# Shaping an antibody interface on SpoIIID

The surface that this antibody covers is mostly helical. It brings together an isoleucine and a tyrosine near the N-terminus, a row of charged side chains further along the chain, and a run of mainly small residues around a histidine. It belongs to SpoIIID, a transcriptional regulator of sporulation in Bacillota.

Target sequence: MNDHIYQRVIDIARYIASTKATVRAAAEKFGVSKSTVHKDVTERLGAVHAGLYAEVQEVLQYNKEVRHLRGGDATRRKYKG

Starting antibody Fv: VH: QVQLQESGPGLVKPSETLSLTCTVSGFSISSANLHWVRQAPGKGLEWLGVILKLGFAYYNTPFTSRLTISVDTSKNQFSLKLSSVTAADTAVYYCARRQEPVLAHWGQGTLVTVSS VL: EIVLTQSPDFQSVTPKEKVTITCRASQSVSSYLHWYQQKPDQSPKLLIKHASTLASGIPSRFSGSGSGTDFTLTINSLEAEDAATYYCQQFYGLPFTFGQGTKLEIK

Predicted starting complex, target first:
């Protein structure tokens, strides 16, 4: 019961680390707000899992860096006929 | 200077609750991640749990049903309560402050004996 | 849970010799492996953090190495005051876990 926040933090972090999901995608997957996901993986995660925190922060940084590269052009080429 | 000091009864009867207090100085207790570790006589170190600066506590799996860690900021203290004790809970109990990523500051420890 | 297994459990050593203690993790902990020294009737004392970073005030005869699953604590030219029990500890993630300890005694 008291471990539900811990378990949510870990589950969200594992999902982001393994799938490279955005904060928005994780929020949809877990049925929580984007601000909750962000707080879980920035403020809470480092205090309970240093290794996974490092992995998730790298994913979040990747997602920021590739956001402008993966804009409409890259997606349109991949999925349009 | 950072200091931590454990206090509480040295003898506890089986089935009762072991209750310890850690009094701290040299830092703001509300800004720290504070841990309990124990060591049975002649044995190794066993991590019990932490109370995080955000107020969330996490307990090692074997203790989740018996252990409570709490903070009293007005007294600069945090505490441990371990219910339903047995002789296996006889140990030296340490409080410790995390200085990321390590337990950098430890109390001197206090022996608690659970007499059968 | 991440299990840390130290080797040896016990070693009797001659002063001024080199001592090597190993710690093996059951899964990768990257570099999040730390070493503590505990003398009889005393609290543990931090020796090394992040596998290889010497803690403040620790003599340079102590060193650490390793990453992933295999870690080593080395004491060059052992001193009598180094008789103690040594623990590795991980914080890759909670729960914190410790190795079972390695006790060093002086011959």
């Amino acid at each position: 019961m008291n471990d539900h926040i811990y378990q949510r933090v870990i589950d969200i972090a594992r999902y982001i680390a393994s799938t490279k999901a955005t904060v928005r995608a994780a929020a949809e997957k877990f049925g929580v707000s984007k601000s909750t996901v962000h707080k879980d993986v920035t403020e809470r995660l480092g205090a309970v899992h240093a290794g996974l925190y490092a992995e998730v922060q790298e994913v979040l940084q990747y997602n920021k860096e590739v956001r402008h590269l993966r804009g409409g052009d890259a997606t349109r080429r991949k999925y349009k006929g | 200077q950072v200091q931590l000091q454990e206090s509480g009864p040295g003898l506890v009867k089986p089935s009762e609750t072991l209750s310890l207090t850690c009094t701290v100085s040299g830092f703001s207790i509300s800004s720290a991640n504070l841990h309990w570790v124990r060591q049975a006589p002649g044995k190794g170190l066993e991590w019990l749990g932490v109370i995080l600066k955000l107020g969330f506590a996490y307990y090692n799996t074997p203790f989740t049903s018996r252990l409570t860690i709490s903070v009293d900021t007005s007294k600069n203290q945090f505490s441990l309560k371990l219910s339903s004790v047995t002789a296996a809970d006889t140990a030296v109990y340490y409080c410790a402050r995390r200085q990321e990523p390590v337990l950098a500051h430890w109390g001197q420890g206090t022996l608690v004996t659970v007499s059968s | 849970e991440i299990v840390l297994t130290q080797s040896p459990d016990f070693q009797s050593v001659t002063p001024k010799e080199k001592v090597t203690i190993t710690c093996r993790a059951s899964q990768s902990v990257s570099s999040y492996l730390h070493w503590y020294q505990q003398k009889p009737d005393q609290s543990p004392k931090l020796l090394i953090k992040h596998a290889s970073t010497l803690a403040s005030g620790i003599p340079s005869r102590f060193s650490g190495s390793g990453s992933g699953t295999d870690f080593t604590l080395t004491i060059n030219s052992l001193e009598a005051e180094d008789a103690a029990t040594y623990y590795c500890q991980q914080f890759y993630g909670l729960p914190f876990t410790f190795g079972q300890g390695t006790k060093l005694e002086i011959k």

Antibody residues carry H: for the heavy chain or L: for the light chain and are numbered sequentially along each. Residues without a prefix belong to the target. All structures and outcomes here are computational predictions, and none has been checked by experiment. Each candidate is made from the best design so far, called the reference, and compared with it.

In the starting model, CDR-H2 rests H:L52 on A47, H:F56 on I5 and H:Y58 on Y6. H:R98 in CDR-H3 hydrogen-bonds to the backbone of A47, while the light chain covers V48 to G51.

## The heavy chain against the target helices

The first candidate combines H:Y58F with H:R98Q and is a far poorer predicted binder. The edits remove the hydroxyl from the ring on Y6 and the guanidinium group from the residue bonded to A47. The model cannot place this antibody reliably, so there are no new contacts to inspect, and neither edit can be blamed alone.

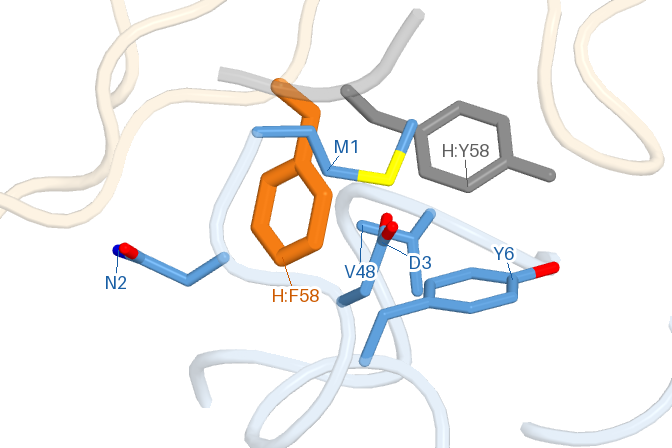
H:Y58F is shown near N2, Y6 and V48, with the old side chain in gray, the new one in orange and target residues in blue. Only one of the repeated predictions is pictured each time, with dashes for its possible hydrogen bonds; only those that persist from model to model count as bonds in the text.

With H:F56D, the modelled interface improves greatly. The phenylalanine lay against I5, whereas the aspartate touches N2, I5 and R44 and forms a salt bridge with R44. H:L52 and H:L54 also gain contact with R44, and H:A57 pairs its backbone with that of N2, although L:Y32 and L:F91 give up some packing. Supplying the arginine with an opposite charge is the likely source of the gain. This candidate becomes the reference.

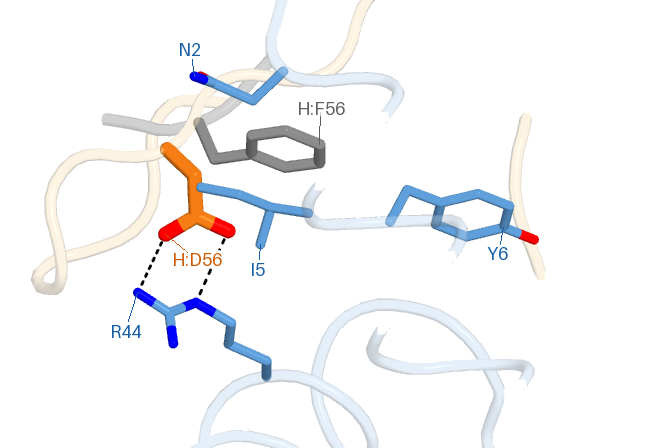
H:F56D is shown with N2, I5, Y6 and R44.

Pairing H:D56K with L:Y32K makes the antibody much less likely to bind, by the model. In the reference, the aspartate bridges to R44 and the CDR-L1 tyrosine leans on A50, but the candidate has no dependable docking arrangement. Repulsion between H:K56 and R44 is plausible, though losing the tyrosine ring may also contribute.

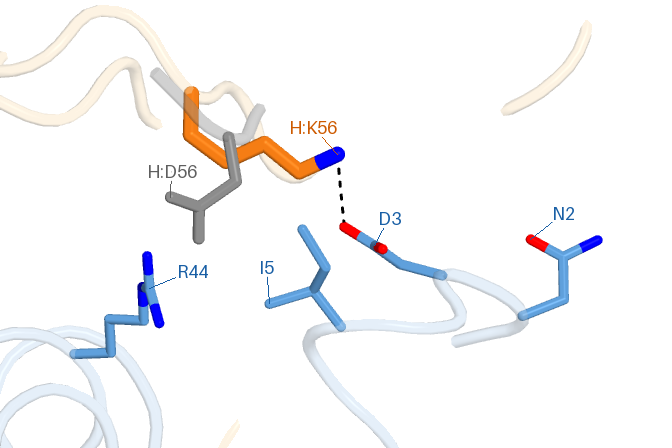
H:D56K appears beside N2, D3, I5 and R44.

## CDR-H2 between the N-terminus and the charged row

When H:L54D accompanies H:Y58F, the modelled interface deteriorates. H:L54 lay across K39, E43 and R44. The aspartate replacing it forms salt bridges with K39 and R44 but sits close to the like charge of E43. H:F58 keeps Y6 and V48 and exchanges N2 for D3 and I5, while H:D56 loses its packing on N2, I5 and R44. New salt bridges may not repay repulsion and lost packing, although the two edits are not separated here.

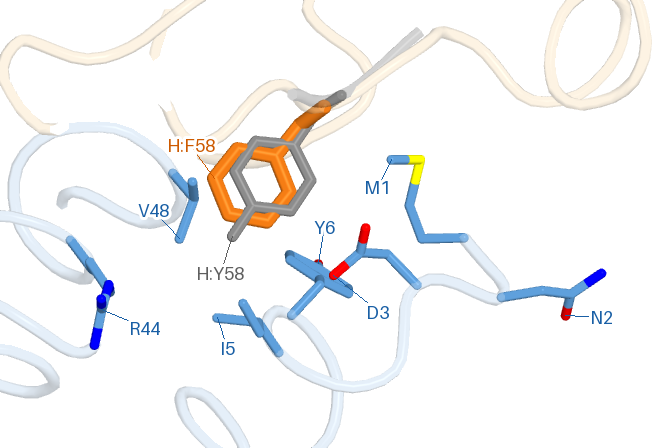
H:Y58F is drawn among target residues including D3, I5, Y6 and V48.

The candidate carrying H:A57V and H:Y59I is a poorer predicted binder. H:V57 keeps the hydrogen bonds to N2, as one might expect of bonds made through the main chain. H:I59, however, only grazes M1, on which the tyrosine rested, and H:D56 loses contact with N2. A looser fit around the N-terminus could account for the decline.

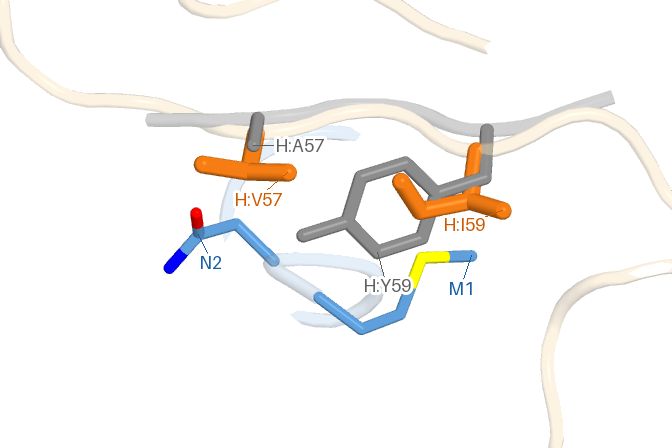
H:A57V and H:Y59I are shown next to M1 and N2.

H:Y58T together with H:Y59K causes the modelled interface to deteriorate sharply. In the reference, H:Y58 covers N2, Y6 and V48, and H:Y59 covers M1. With both rings gone, the model finds no trustworthy placement. A short polar residue and a flexible charged one probably cannot supply the same broad packing surface.

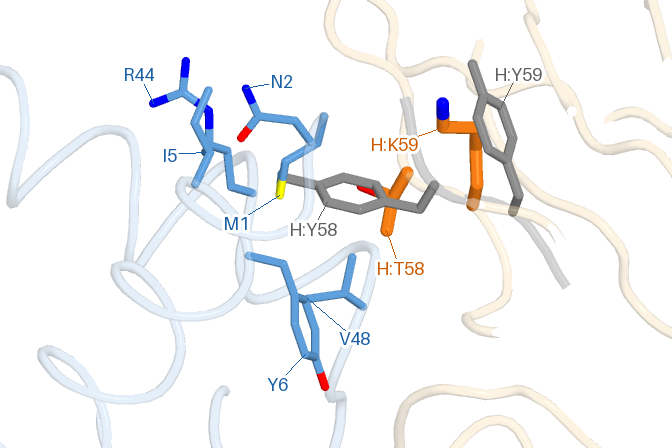
H:Y58T and H:Y59K appear with target residues including M1, N2, Y6 and V48.

The single edit H:L54V yields a poorer predicted binder. Valine still meets K39 and E43 but no longer reaches R44. Nearby, N2 loses both its packing with H:D56 and its backbone pairing with H:A57. Charged side chains have hydrocarbon stems that a nonpolar residue can lie against, and leucine, one carbon larger than valine, seems to span these stems better.

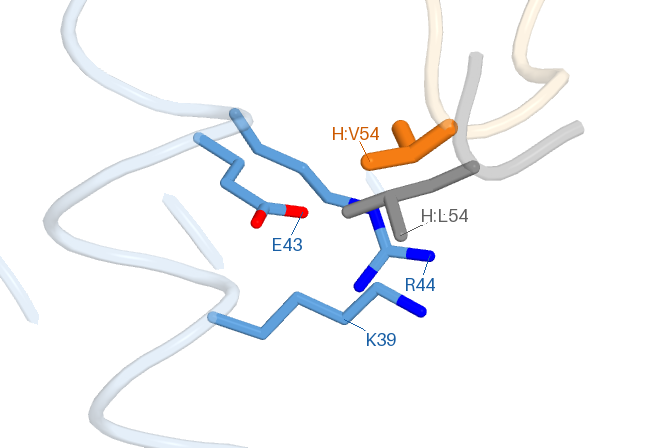
H:L54V is shown against K39, E43 and R44.

## CDR-L3 and the surface around V48

With H:Y58S and L:Y92N, the model rates binding as far less likely. The heavy-chain tyrosine contacted N2, Y6 and V48, while the light-chain tyrosine lay on G51 and shared a backbone hydrogen bond with A50. Asparagine could in principle keep that bond, but the predicted complex is too uncertain to tell. Removing an aromatic surface from each chain may cost too much packing.

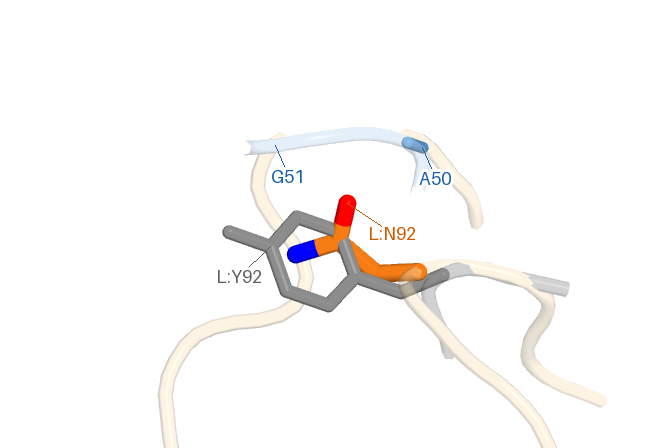
L:Y92N is shown near A50 and G51, with the candidate superimposed on the reference pose.

Combining L:G93E with L:L94I gives a better predicted binder. The glycine scarcely met V48, whereas the glutamate lies against the target histidine H49 and hydrogen-bonds to it. L:I94 preserves the leucine's packing on Y6 and V48 and its backbone bond with V48. The gain comes even though H:D56 leaves I5 and H:A57 loses its bond to the N2 backbone. The histidine contact is an attractive explanation, but neither edit is tested alone. Both pass into the new reference, alongside H:D56.

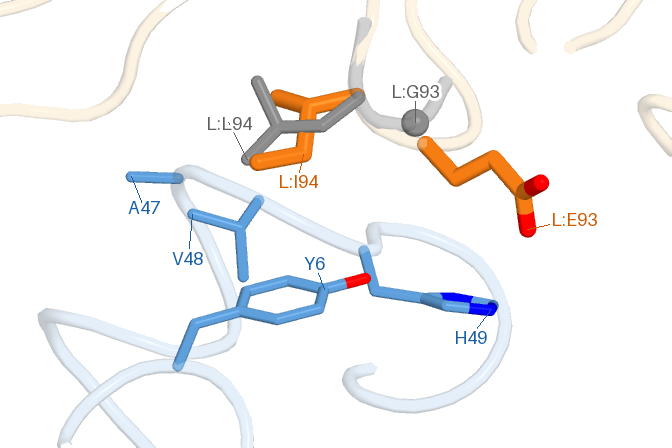
L:G93E and L:L94I are drawn with Y6, A47, V48 and H49.

After H:A57S and H:Y58I, the modelled interface deteriorates markedly. H:A57 still made one hydrogen bond to N2, which the serine hardly contacts. H:I58 keeps the tyrosine's contact with V48 but loses Y6. In addition, L:I94 comes away from Y6, and H:D56 loses packing on R44. A branched aliphatic side chain appears to be a poor substitute for a flat ring here, though the serine may share responsibility.

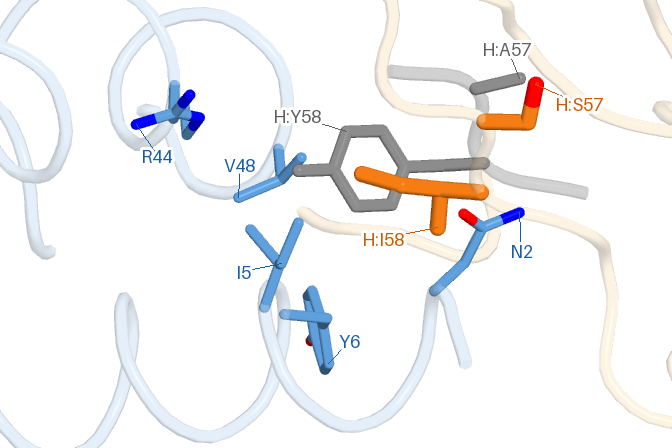
H:A57S and H:Y58I appear alongside N2, I5, Y6, R44 and V48.

## The heavy chain around E43 and R44

On its own, H:L54N produces a much poorer predicted binder. Where leucine lay along K39, E43 and R44, asparagine packs only against K39 and forms a hydrogen bond to E43. H:D56 also loses packing on R44, and H:R98 loses its bond to A47. Asparagine is roughly similar to leucine in shape, which suggests that nonpolar contact is worth more here than an added hydrogen bond.

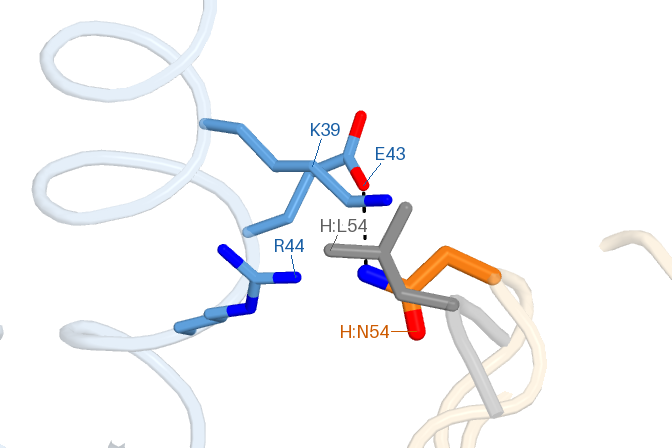
H:L54N is drawn beside K39, E43 and R44.

With H:L52I and H:Y58F, the modelled interface improves. H:I52 keeps contact with R44 and trades A47 for E43, while H:F58 adds I5 to the ring's contacts with Y6 and V48. The unedited H:K53 now lies against E43 and forms a salt bridge with it, although H:R98 lets go of the A47 backbone. H:Y58F has appeared twice before in poorer candidates, with other partner edits, so its own contribution remains unknown. Both edits are carried forward in the new reference.

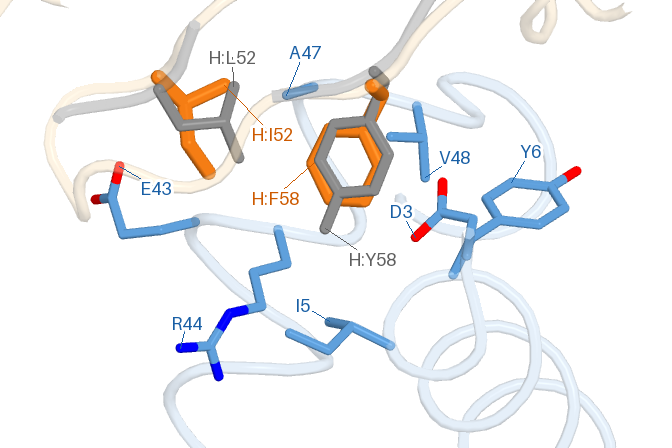
H:L52I and H:Y58F are shown among target residues including I5, Y6, E43, R44 and V48.

The edit H:D56F, which restores the starting residue, makes binding less likely by the model. Phenylalanine touches both I5 and R44 but cannot replace the aspartate's salt bridge with R44. Aspartate is thus preferred in two different backgrounds, supporting the inference that charge pairing matters more than hydrophobic bulk at this position.

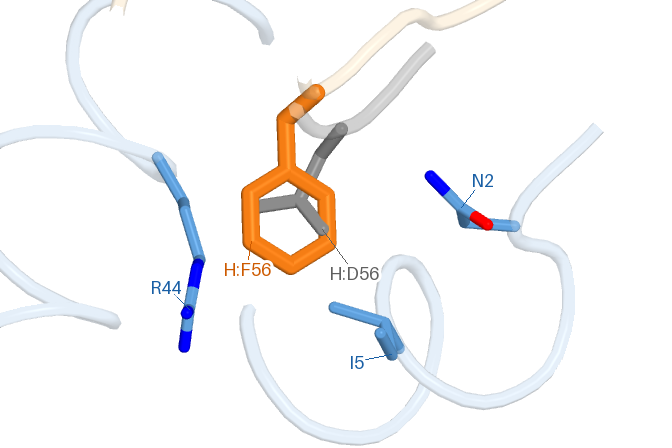
H:D56F appears with N2, I5 and R44.

A candidate with H:L54K and H:R98Q is a poorer predicted binder. The leucine rested on E43 and R44, whereas the lysine merely brushes K39 and E43, perhaps deterred by nearby positive charges. H:R98, which in this reference hydrogen-bonds to the backbone of G46, gives way to a shorter glutamine with no consistent target contact. Either loss could explain the result.

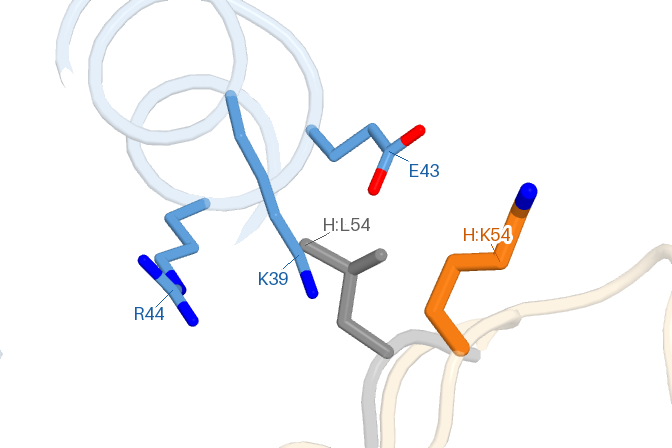
H:L54K is shown near K39, E43 and R44.

H:D56E leaves the modelled interface about as good as before. Like aspartate, glutamate lies against R44 and forms a salt bridge with it. The position seems to tolerate an extra methylene group when the negative charge is kept. The reference retains H:D56.

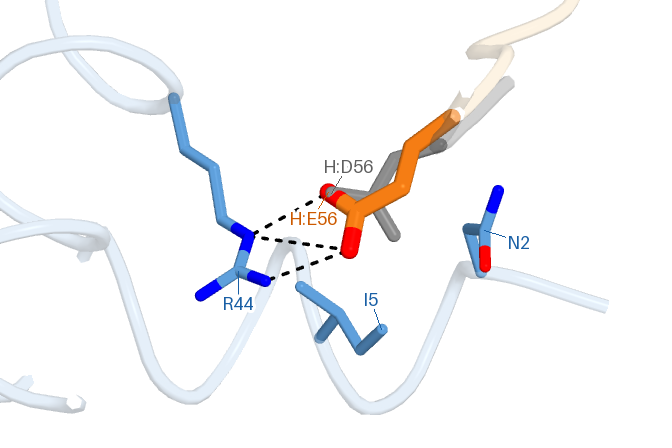
H:D56E is drawn next to N2, I5 and R44.

## The interface as a whole

The best design carries H:L52I, H:F56D, H:Y58F, L:G93E and L:L94I. It is a far better predicted binder than the starting antibody, and its interface is modelled with confidence.

Final sequence: VH: QVQLQESGPGLVKPSETLSLTCTVSGFSISSANLHWVRQAPGKGLEWLGVIIKLGDAFYNTPFTSRLTISVDTSKNQFSLKLSSVTAADTAVYYCARRQEPVLAHWGQGTLVTVSS VL: EIVLTQSPDFQSVTPKEKVTITCRASQSVSSYLHWYQQKPDQSPKLLIKHASTLASGIPSRFSGSGSGTDFTLTINSLEAEDAATYYCQQFYEIPFTFGQGTKLEIK

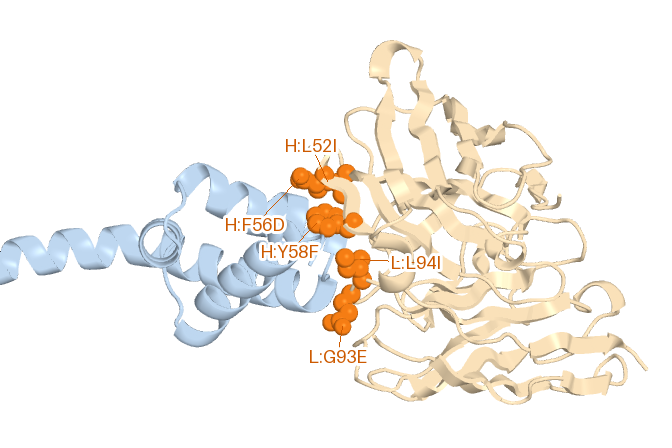
The final complex shows the target in pale blue and the antibody in pale orange, with orange spheres marking side chains that differ from the start.

Along the target's charged row, the predictions favor a mixture of charge pairing and nonpolar packing. The clearest preferences, each supported by single edits, are for an acid facing R44, either H:D56 or H:E56, and for H:L54 lying across E43 and R44. Beside them, the best model has H:I52 against the same two residues and H:K53 paired with E43.

Elsewhere the evidence comes from paired edits and is less decisive. The predictions favor an aromatic ring, H:F58 or H:Y58, over Y6 and V48, with aliphatic L:I94 or L:L94 on the same patch. CDR-L3 holds the backbones of V48 and A50 through L:I94 and L:Y92, and L:E93 offers H49 a hydrogen-bonding partner. The long side chain of H:R98 reaches the target backbone at G46.

The predictions argue against shortening H:L54 or making it polar or charged, and against placing lysine or phenylalanine at H:56. They also counsel caution in replacing H:R98 or removing the rings at H:58, H:59, L:32 and L:92, since every candidate that does so is a poorer predicted binder.